# Nanobody mutations against a Clostridium carrier domain

The target is a carrier domain-containing protein from Clostridium, and the sequence used may represent a single domain of it.

Target sequence: MENDRNNKELIKNEIAEVMDKLFNIQIDEESLDEPLLGKRLKLTARDLVYLYFEIKNIWNINISEESIISGKFHTINSIITLIQEN

The binder is a 121-residue nanobody, numbered sequentially along its chain rather than by an antibody scheme.

Starting sequence: QVQLVESGGGLVQAGGSLRLSCAASGFISSNSIFWWYRQAPGKEREWVAAIISDGSAAWYADSVKGRFTISRDNAKNTVYLQMNSLKPEDTAVYYCNVERRKTYEWVEDYWGQGTQVTVSA

Co-folded model of the target and the binder:
């Protein structure tokens, strides 16, 4: 429960809940590296505003505009990494 | 009660610039999202740009990315849309919107009355 694997699993489960509640999208292991704006997940740029807002409030983090532009807010796994680096 | 008043619209030639302002009266919580929308005659209203109320992040529709910049002046409780390299297809009524949200939930939103932007060839 206290190793890095368990922490990552908890973050993933929280993000999965956000994806389900906001977009009615069910996340599986194949989804974790899929582009959020890609053809499988099909989020729009507008959807990312809401996703960012929820992530920021749940984890109390500030993601820099530079991080967003550089593509660090691109996949579920990249978001997990951003949360872990907070 | 929140009221939003847009200003700064007008007539401008293609390639020109305008800066829209959205002045908010009343309480705007830190858990809010400011939006600019626009609606051209005969078209559905579409989002243009968004900024988180603390100014930490902003997003843009593909059609305006690189040309428009949304910003916020916390001291004046005002949101701006700087519009550069304007094109005739940017012609629309521009609306300011603020959404007050909780985690996972939308709670309430407020809309301004709009300001007309007309871009001539």
């Amino acid at each position: 429960m206290e190793n890095d694997r368990n922490n990552k699993e908890l973050i993933k489960n929280e993000i999965a809940e956000v994806m389900d509640k906001l977009f009615n999208i069910q996340i599986d292991e194949e989804s974790l590296d899929e582009p959020l704006l890609g053809k499988r997940l099909k989020l729009t740029a507008r959807d990312l505003v809401y996703l960012y807002f929820e992530i920021k409030n749940i984890w109390n983090i500030n993601i820099s505009e530079e991080s967003i532009i550089s593509g660090k807010f691109h996949t579920i796994n990249s978001i997990i990494t951003l949360i872990q680096e907070n | 009660q929140v009221q939003l008043v847009e200003s700064g619209g007008g007539l401008v030639q293609a390639g020109g610039s305008l800066r829209l302002s959205c002045a908010a009266s009343g309480f705007i919580s830190s858990n809010s999202i400011f939006w600019w929308y626009r609606q051209a005659p005969g078209k559905e209203r579409e989002w243009v740009a968004a900024i988180i109320s603390d100014g930490s992040a902003a997003w843009y529709a593909d059609s305006v990315k690189g040309r428009f910049t949304i910003s916020r002046d916390n001291a004046k409780n005002t949101v701006y849309l700087q519009m550069n390299s304007l094109k005739p297809e940017d012609t629309a009524v521009y609306y300011c919107n603020v959404e007050r949200r909780k985690t996972y939930e939308w709670v309430e939103d407020y809309w301004g009355q709009g300001t007309q932007v007309t871009v001539s060839a």

The site is largely helical, with target V49, Y50, Y52 and F53 forming a nonpolar patch among charged R46, E54 and K56. The starting binder covers it with all three complementarity-determining regions (CDRs) and framework residues Y37 and W47. All structures and binding outcomes here come from computation, not experiment. Each candidate is compared with its parent, the best design up to that point.

## 1. A57->Y

Binder A57, in CDR2, rests against target Y52. With tyrosine here, predicted binding is essentially unchanged, and the parent is kept. The ring reaches target E65 and I68 but gives up Y52, while binder I52 picks up target K56. The gains and loss may roughly cancel.

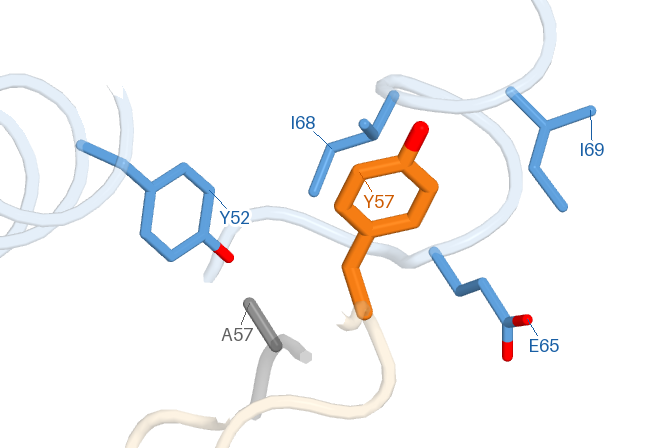
A57->Y with target Y52, E65, I68 and I69; close-ups show the old side chain in gray, the new one in orange and target residues in blue. Only one of the repeated predictions is pictured each time, with dashes for its possible hydrogen bonds; some don't hold up in repeat predictions, and the text doesn't count them.

## 2. A57->P

The same alanine, contacting target Y52, becomes proline. Predicted binding is improved, and this candidate becomes the parent. P57 retains Y52 and adds target E65 and I68. Its compact ring apparently fits where tyrosine only trades contacts, and it may also stiffen the loop.

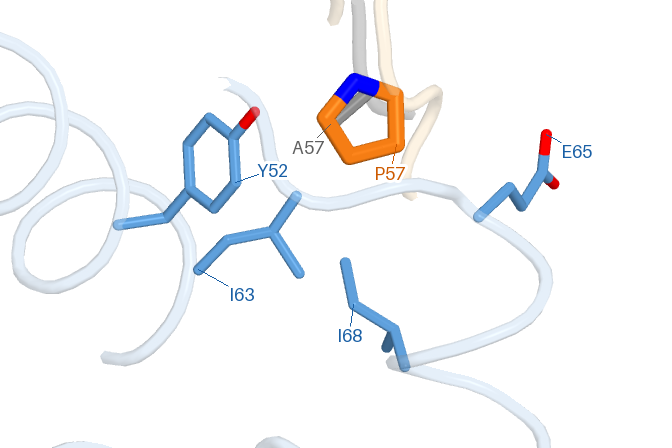
A57->P with target Y52, I63, E65 and I68.

## 3. I52->F/Y104->F

Binder I52 (CDR2) lies against target Y52 and F53, and binder Y104 (CDR3) against target K21, L22 and E54. The pair is computed to be favorable and is carried forward. F52 adds target V49, while F104 adds target V18 and a backbone hydrogen bond to E54. Binder N31 and W59 also reach target F53 and F73, respectively. A larger ring at 52 and loss of the hydroxyl at 104 could each suit these nonpolar surroundings, but their contributions are not separated.

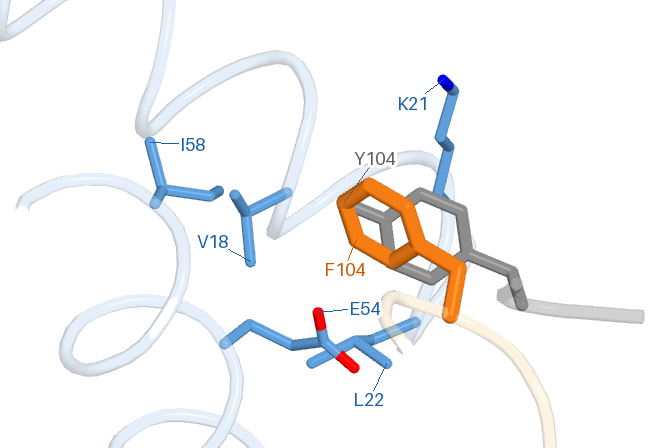
Y104->F with target V18, K21, L22, E54 and I58.

## 4. F52->L/K102->R/T103->R/V107->G

Binder F52 covers target V49, Y52 and F53. In CDR3, K102 and T103 graze target F53 and E54, T103 also brushes N57, and V107 makes no persistent contact. Together the mutations reduce predicted binding, so the parent stays. L52 keeps only target Y52, whereas R103 forms a salt bridge with target E54 and meets N57 and I58. Lost aromatic packing is one plausible cost among four changes.

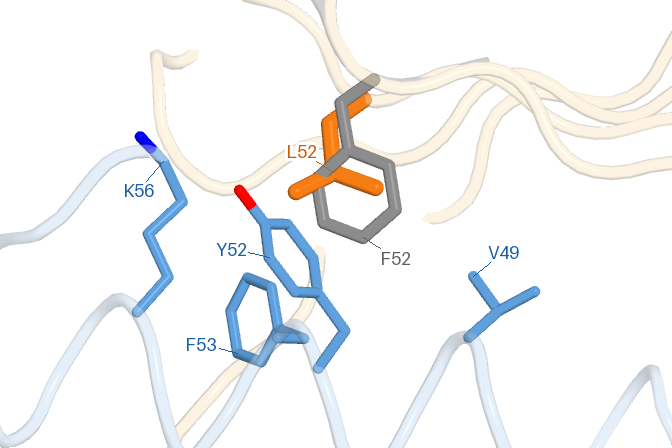
F52->L with target V49, Y52, F53 and K56.

## 5. R101->S/F104->E

Binder R101 (CDR3) lies along target Y50 and F53 and pairs with E54; binder F104 contacts target V18, K21, L22 and E54. Predicted binding is sharply reduced, and neither mutation is kept. S101 retains F53 and hydrogen-bonds to E54, but E104 disengages. A carboxylate is probably ill suited to a partly nonpolar site beside another glutamate, and serine cannot replace arginine's reach or charge.

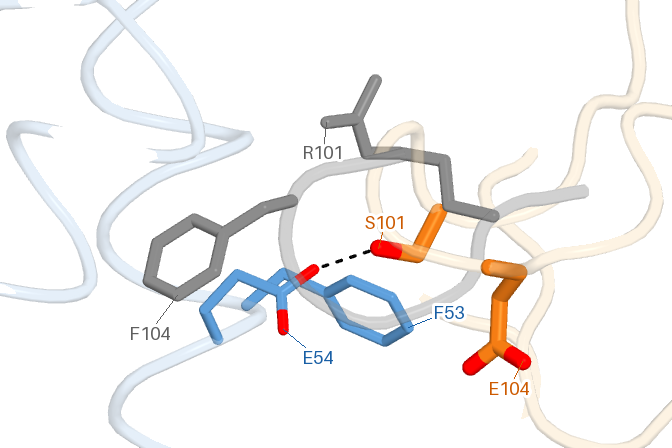
F104->E/R101->S with target F53 and E54, the old binder superimposed on the new pose.

## 6. S56->G/T103->R

Binder S56 (CDR2) only brushes target E65, and binder T103 is similarly marginal at target F53, E54 and N57. This combination improves predicted binding and supplies the next parent. R103 contacts target I58 and forms a salt bridge with E54, while binder R101 loses its own bridge and binder I33 leaves target F53. G56 grazes target Y52 and N62. Arginine may complement the acidic surface, or glycine may ease the CDR2 turn.

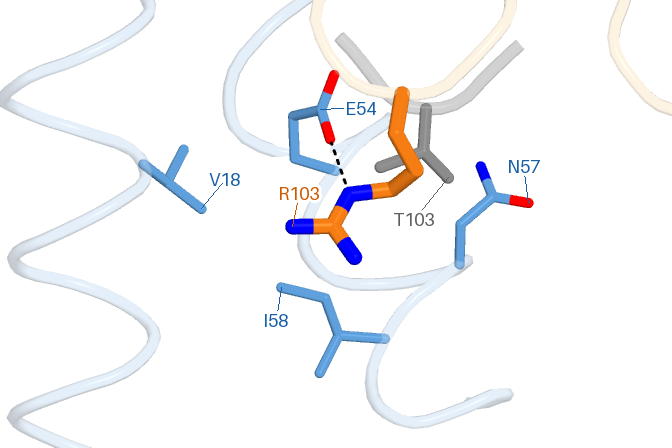
T103->R with target V18, E54, N57 and I58.

## 7. A50->I/F52->V/R103->F/F104->G

In CDR2, binder A50 touches target V49, and F52 spans target V49, Y52, F53 and K56. Binder R103 engages target E54 and I58, and F104 target V18, K21, L22 and E54. The set is computed to be strongly unfavorable and is dropped. No reliable pose emerges, so new contacts cannot be assigned. Removing two phenylalanines and a salt bridge while enlarging position 50 may be too disruptive.

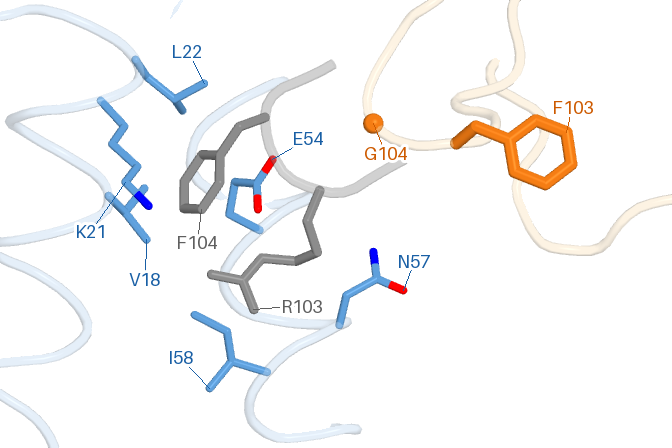
F104->G/R103->F with target V18, K21, L22, E54, N57 and I58, the variant superimposed on the parent's pose.

## 8. W106->T

Binder W106, in CDR3, has no lasting contact with the target. Threonine leaves predicted binding about unchanged, and the parent stands. T106 also stays clear, although binder R101 regains its salt bridge with target E54. The large indole appears dispensable.

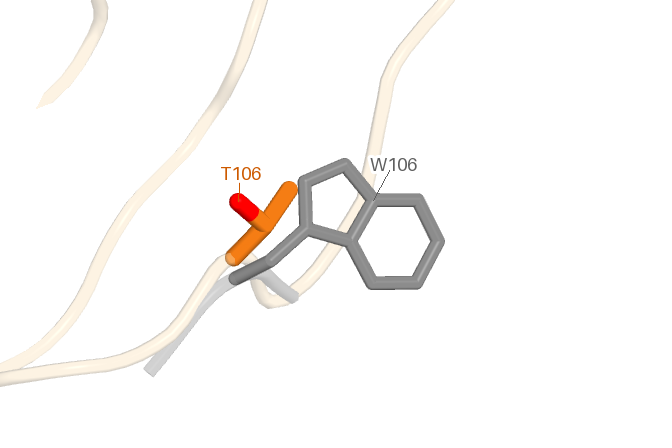
W106->T, with no target residue near enough to show.

## 9. V107->G

Neighboring binder V107 likewise lies off the interface. Predicted binding is reduced with glycine, which is not retained. G107 makes no contact either, and binder R103 merely adds target N57, so the contacts do not explain the result. Glycine may loosen CDR3, and it could also have contributed to the outcome of candidate 4.

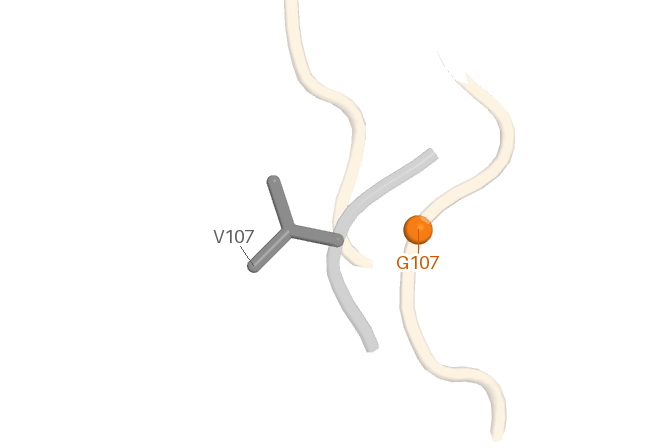
V107->G, with no target residue near enough to show.

## 10. E99->Y/F104->N

Binder E99 (CDR3) lies against target Y50 and hydrogen-bonds to it, while binder F104 occupies its site by target V18, K21, L22 and E54. A large reduction in predicted binding follows, and the parent is retained. Y99 contacts target Y50 and F53 without the hydrogen bond, and N104 disengages. Binder A50, W59 and R101 also lose target V49, F73 and Y50, respectively. Both the missing bond and the vacated nonpolar site are likely costs.

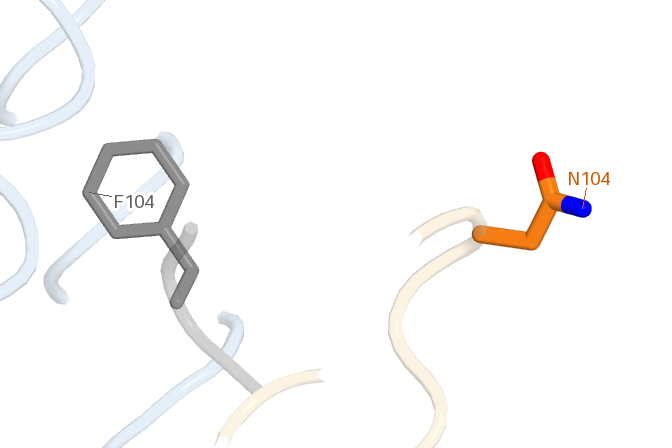
F104->N, the old binder superimposed on the new pose, with no target residue near enough to show.

## 11. F34->L/K102->L

Binder F34 (CDR1) makes no persistent target contact, and binder K102 skims target F53 and E54. Predicted binding is effectively unchanged, so the parent remains. Both leucines stay as peripheral as the residues they replace, and contact with target F53 shifts from binder N31 to I33. Neither original side chain seems to contribute much.

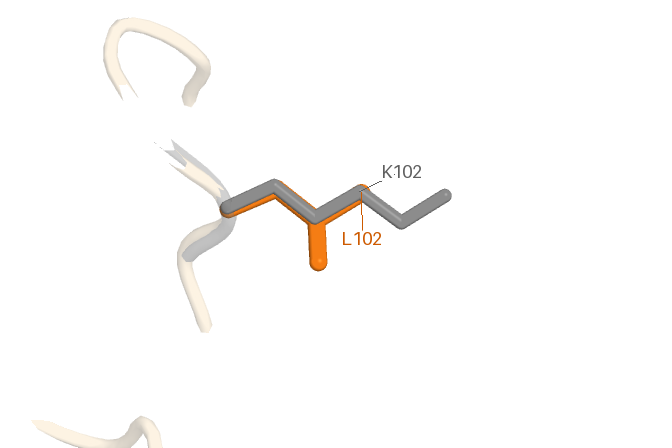
K102->L, with no target residue near enough to show.

## 12. W35->L/A58->K/R101->L/F104->L

Binder W35 (CDR1) covers target R46, V49 and Y50, and A58 (CDR2) grazes target E65. Binder R101 contacts target Y50 and F53, and F104 target V18, K21, L22 and E54. These mutations are computed to be highly unfavorable and are discarded. L35 keeps only R46, and L104 loses K21 and L22 despite preserving the backbone hydrogen bond. L101 retains its packing, and K58 remains marginal. Leucine probably covers too little surface to replace the aromatic rings.

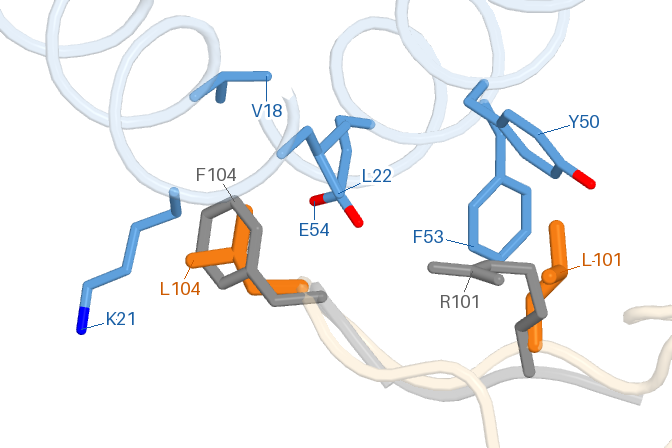
F104->L/R101->L with target V18, K21, L22, Y50, F53 and E54.

## 13. F34->L/S53->A/K102->L/W106->T

Binder F34, S53 (CDR2) and W106 have no persistent target contacts, and K102 just reaches target F53 and E54. Predicted binding is improved, making this the new parent. The replacements remain peripheral, but binder I33 gains target F53, W47 gains target V49, and N31 loses target F53. The salt bridge with target E54 passes from binder R103 to R101. The benefit is probably indirect. The other three mutations were neutral in candidates 8 and 11, so either S53->A or the combination may be responsible.

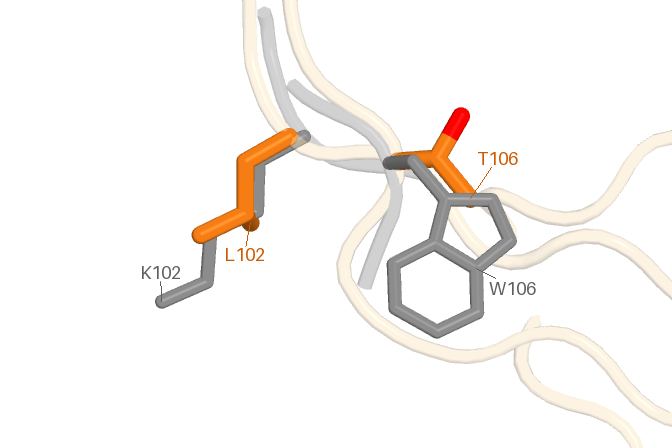
K102->L/W106->T, with no target residue near enough to show.

## 14. A50->K/L102->I

Binder A50 sits against target V49, while binder L102 has only glancing contact with target E54. Predicted binding is greatly reduced, and the parent is kept. K50 still touches V49, but binder W47 no longer does; I102 loses contact, and binder R103 loses a salt bridge with target E17. A long, charged side chain at the nonpolar center is the likelier cause, though it is not tested alone.

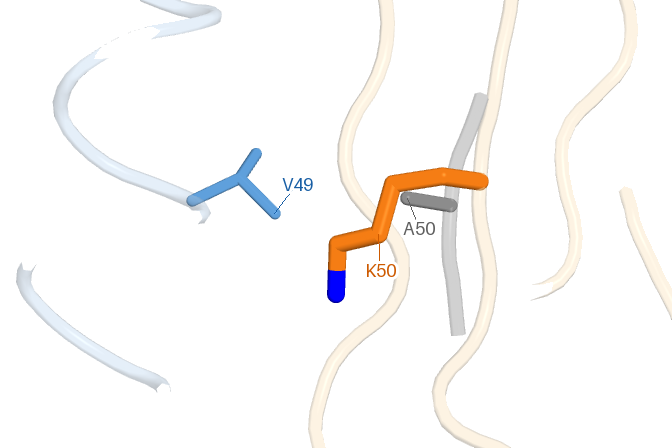
A50->K with target V49.

## 15. F52->G/E99->V

Binder F52 contacts target V49, Y52, F53 and K56, and binder E99 hydrogen-bonds to target Y50. The pair is computed to be unfavorable and is not adopted. G52 merely grazes target F53, V99 disengages, and binder R101 also loses F53. Reduced coverage of the central patch and the lost hydrogen bond could each account for this.

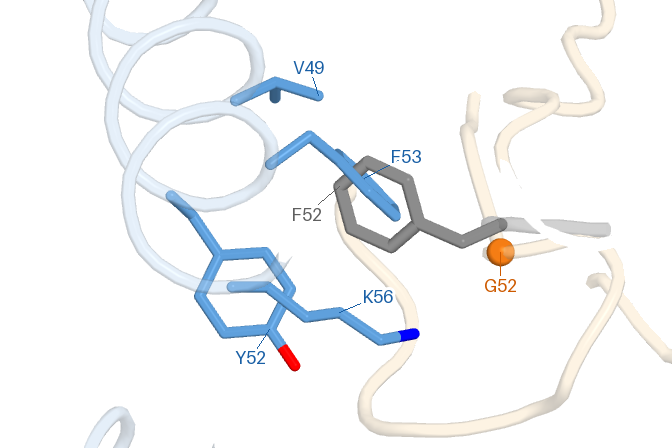
F52->G with target V49, Y52, F53 and K56.

## 16. I33->S/R103->L

Binder I33 (CDR1) rests on target V49, Y50 and F53. In this parent, binder R103 forms salt bridges with target E14 and E17 and touches I58. Predicted binding is markedly reduced, leaving the parent in place. Neither replacement holds a contact, and binder F104 loses its backbone hydrogen bond to target E54. Serine is presumably too small and polar for the central patch, and leucine cannot pair with glutamates.

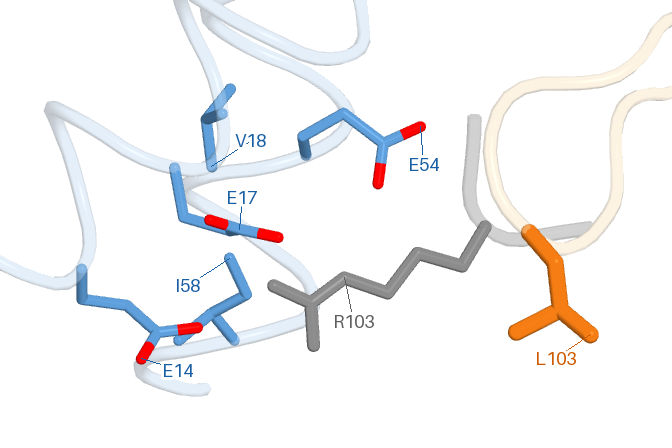
R103->L with target E14, E17, V18, E54 and I58.

## 17. P57->L/R101->L

Binder P57 meets target Y52, E65 and I68; binder R101 lies on target Y50 and F53 and pairs with E54. The two leucines reduce predicted binding and are not carried forward. L57 loses Y52, as tyrosine did, and L101 keeps its packing but not the salt bridge. Binder A50, W59 and R103 also lose target V49, F73 and E14, respectively. Proline's shape and arginine's charge may both matter.

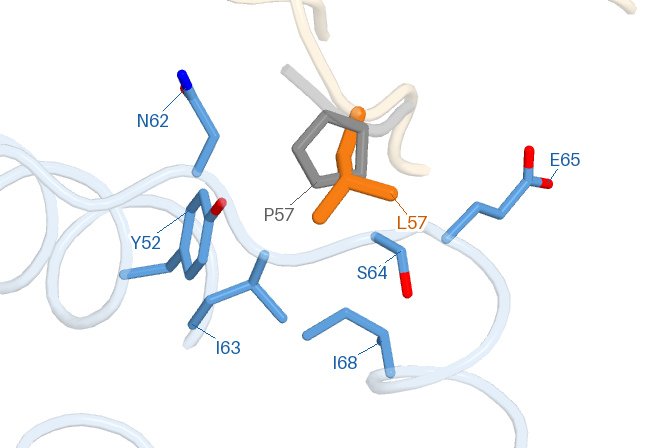
P57->L with target Y52, N62, I63, S64, E65 and I68.

## 18. R101->Y/F104->Q

Binder R101 engages target Y50, F53 and E54, and binder F104 now spans target E17, V18, K21, L22 and E54. The result is computed to be strongly unfavorable, and the parent is retained. Y101 keeps Y50 and F53 without the salt bridge. Q104 adds a hydrogen bond to E54 but loses E17 and V18, while binder R103 loses its bridges to target E14 and E17. The added polar bond apparently cannot offset the lost packing and charge pairing.

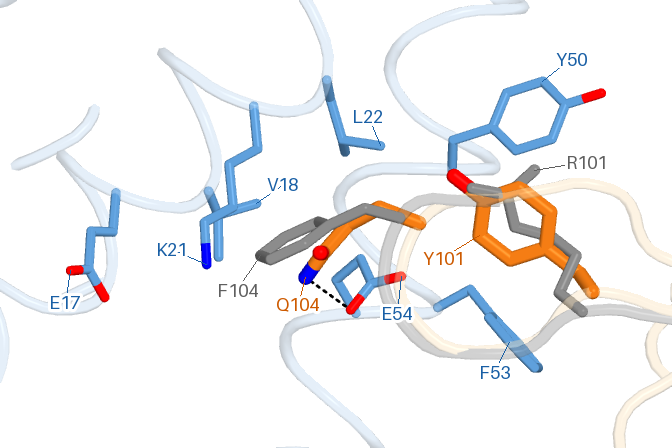
F104->Q/R101->Y with target E17, V18, K21, L22, Y50, F53 and E54.

## Final design

Candidate 13 is the best overall, with a confidently modelled interface and predicted binding greatly improved over the start. It carries F34->L/I52->F/S53->A/S56->G/A57->P/K102->L/T103->R/Y104->F/W106->T.

Final sequence: QVQLVESGGGLVQAGGSLRLSCAASGFISSNSILWWYRQAPGKEREWVAAIFADGGPAWYADSVKGRFTISRDNAKNTVYLQMNSLKPEDTAVYYCNVERRLRFETVEDYWGQGTQVTVSA

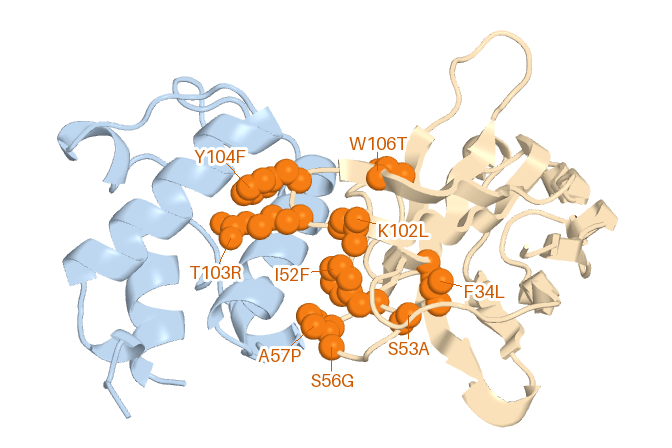
The final complex, with the target in pale blue, the binder in pale orange and side chains that differ from the start as orange spheres.

## What the predictions favor

The predictions favor broad nonpolar coverage of target V49, Y50, Y52 and F53 by binder I33, W35, F52 and W59, with a small alanine at 50 and a compact proline at 57. Binder Y37, D54 and E99 provide polar contacts to target R46, K56 and Y50, respectively, while binder W47 lies against target A45, R46 and V49.

In CDR3, the favored arrangement places F104 against target V18, K21 and L22, with its backbone bonded to E54. Arginines at binder positions 101 and 103 complement target E54 and the E14/E17 pair. Binder positions 34, 102 and 106 tolerate the changes carried forward.

The predictions argue against shrinking the contacting aromatic residues, putting polar side chains at 33 or 104, enlarging 50, removing the arginines or E99, and introducing glycine at 107. Of these, only the glycine is tested alone; the rest are inferred from combined mutations.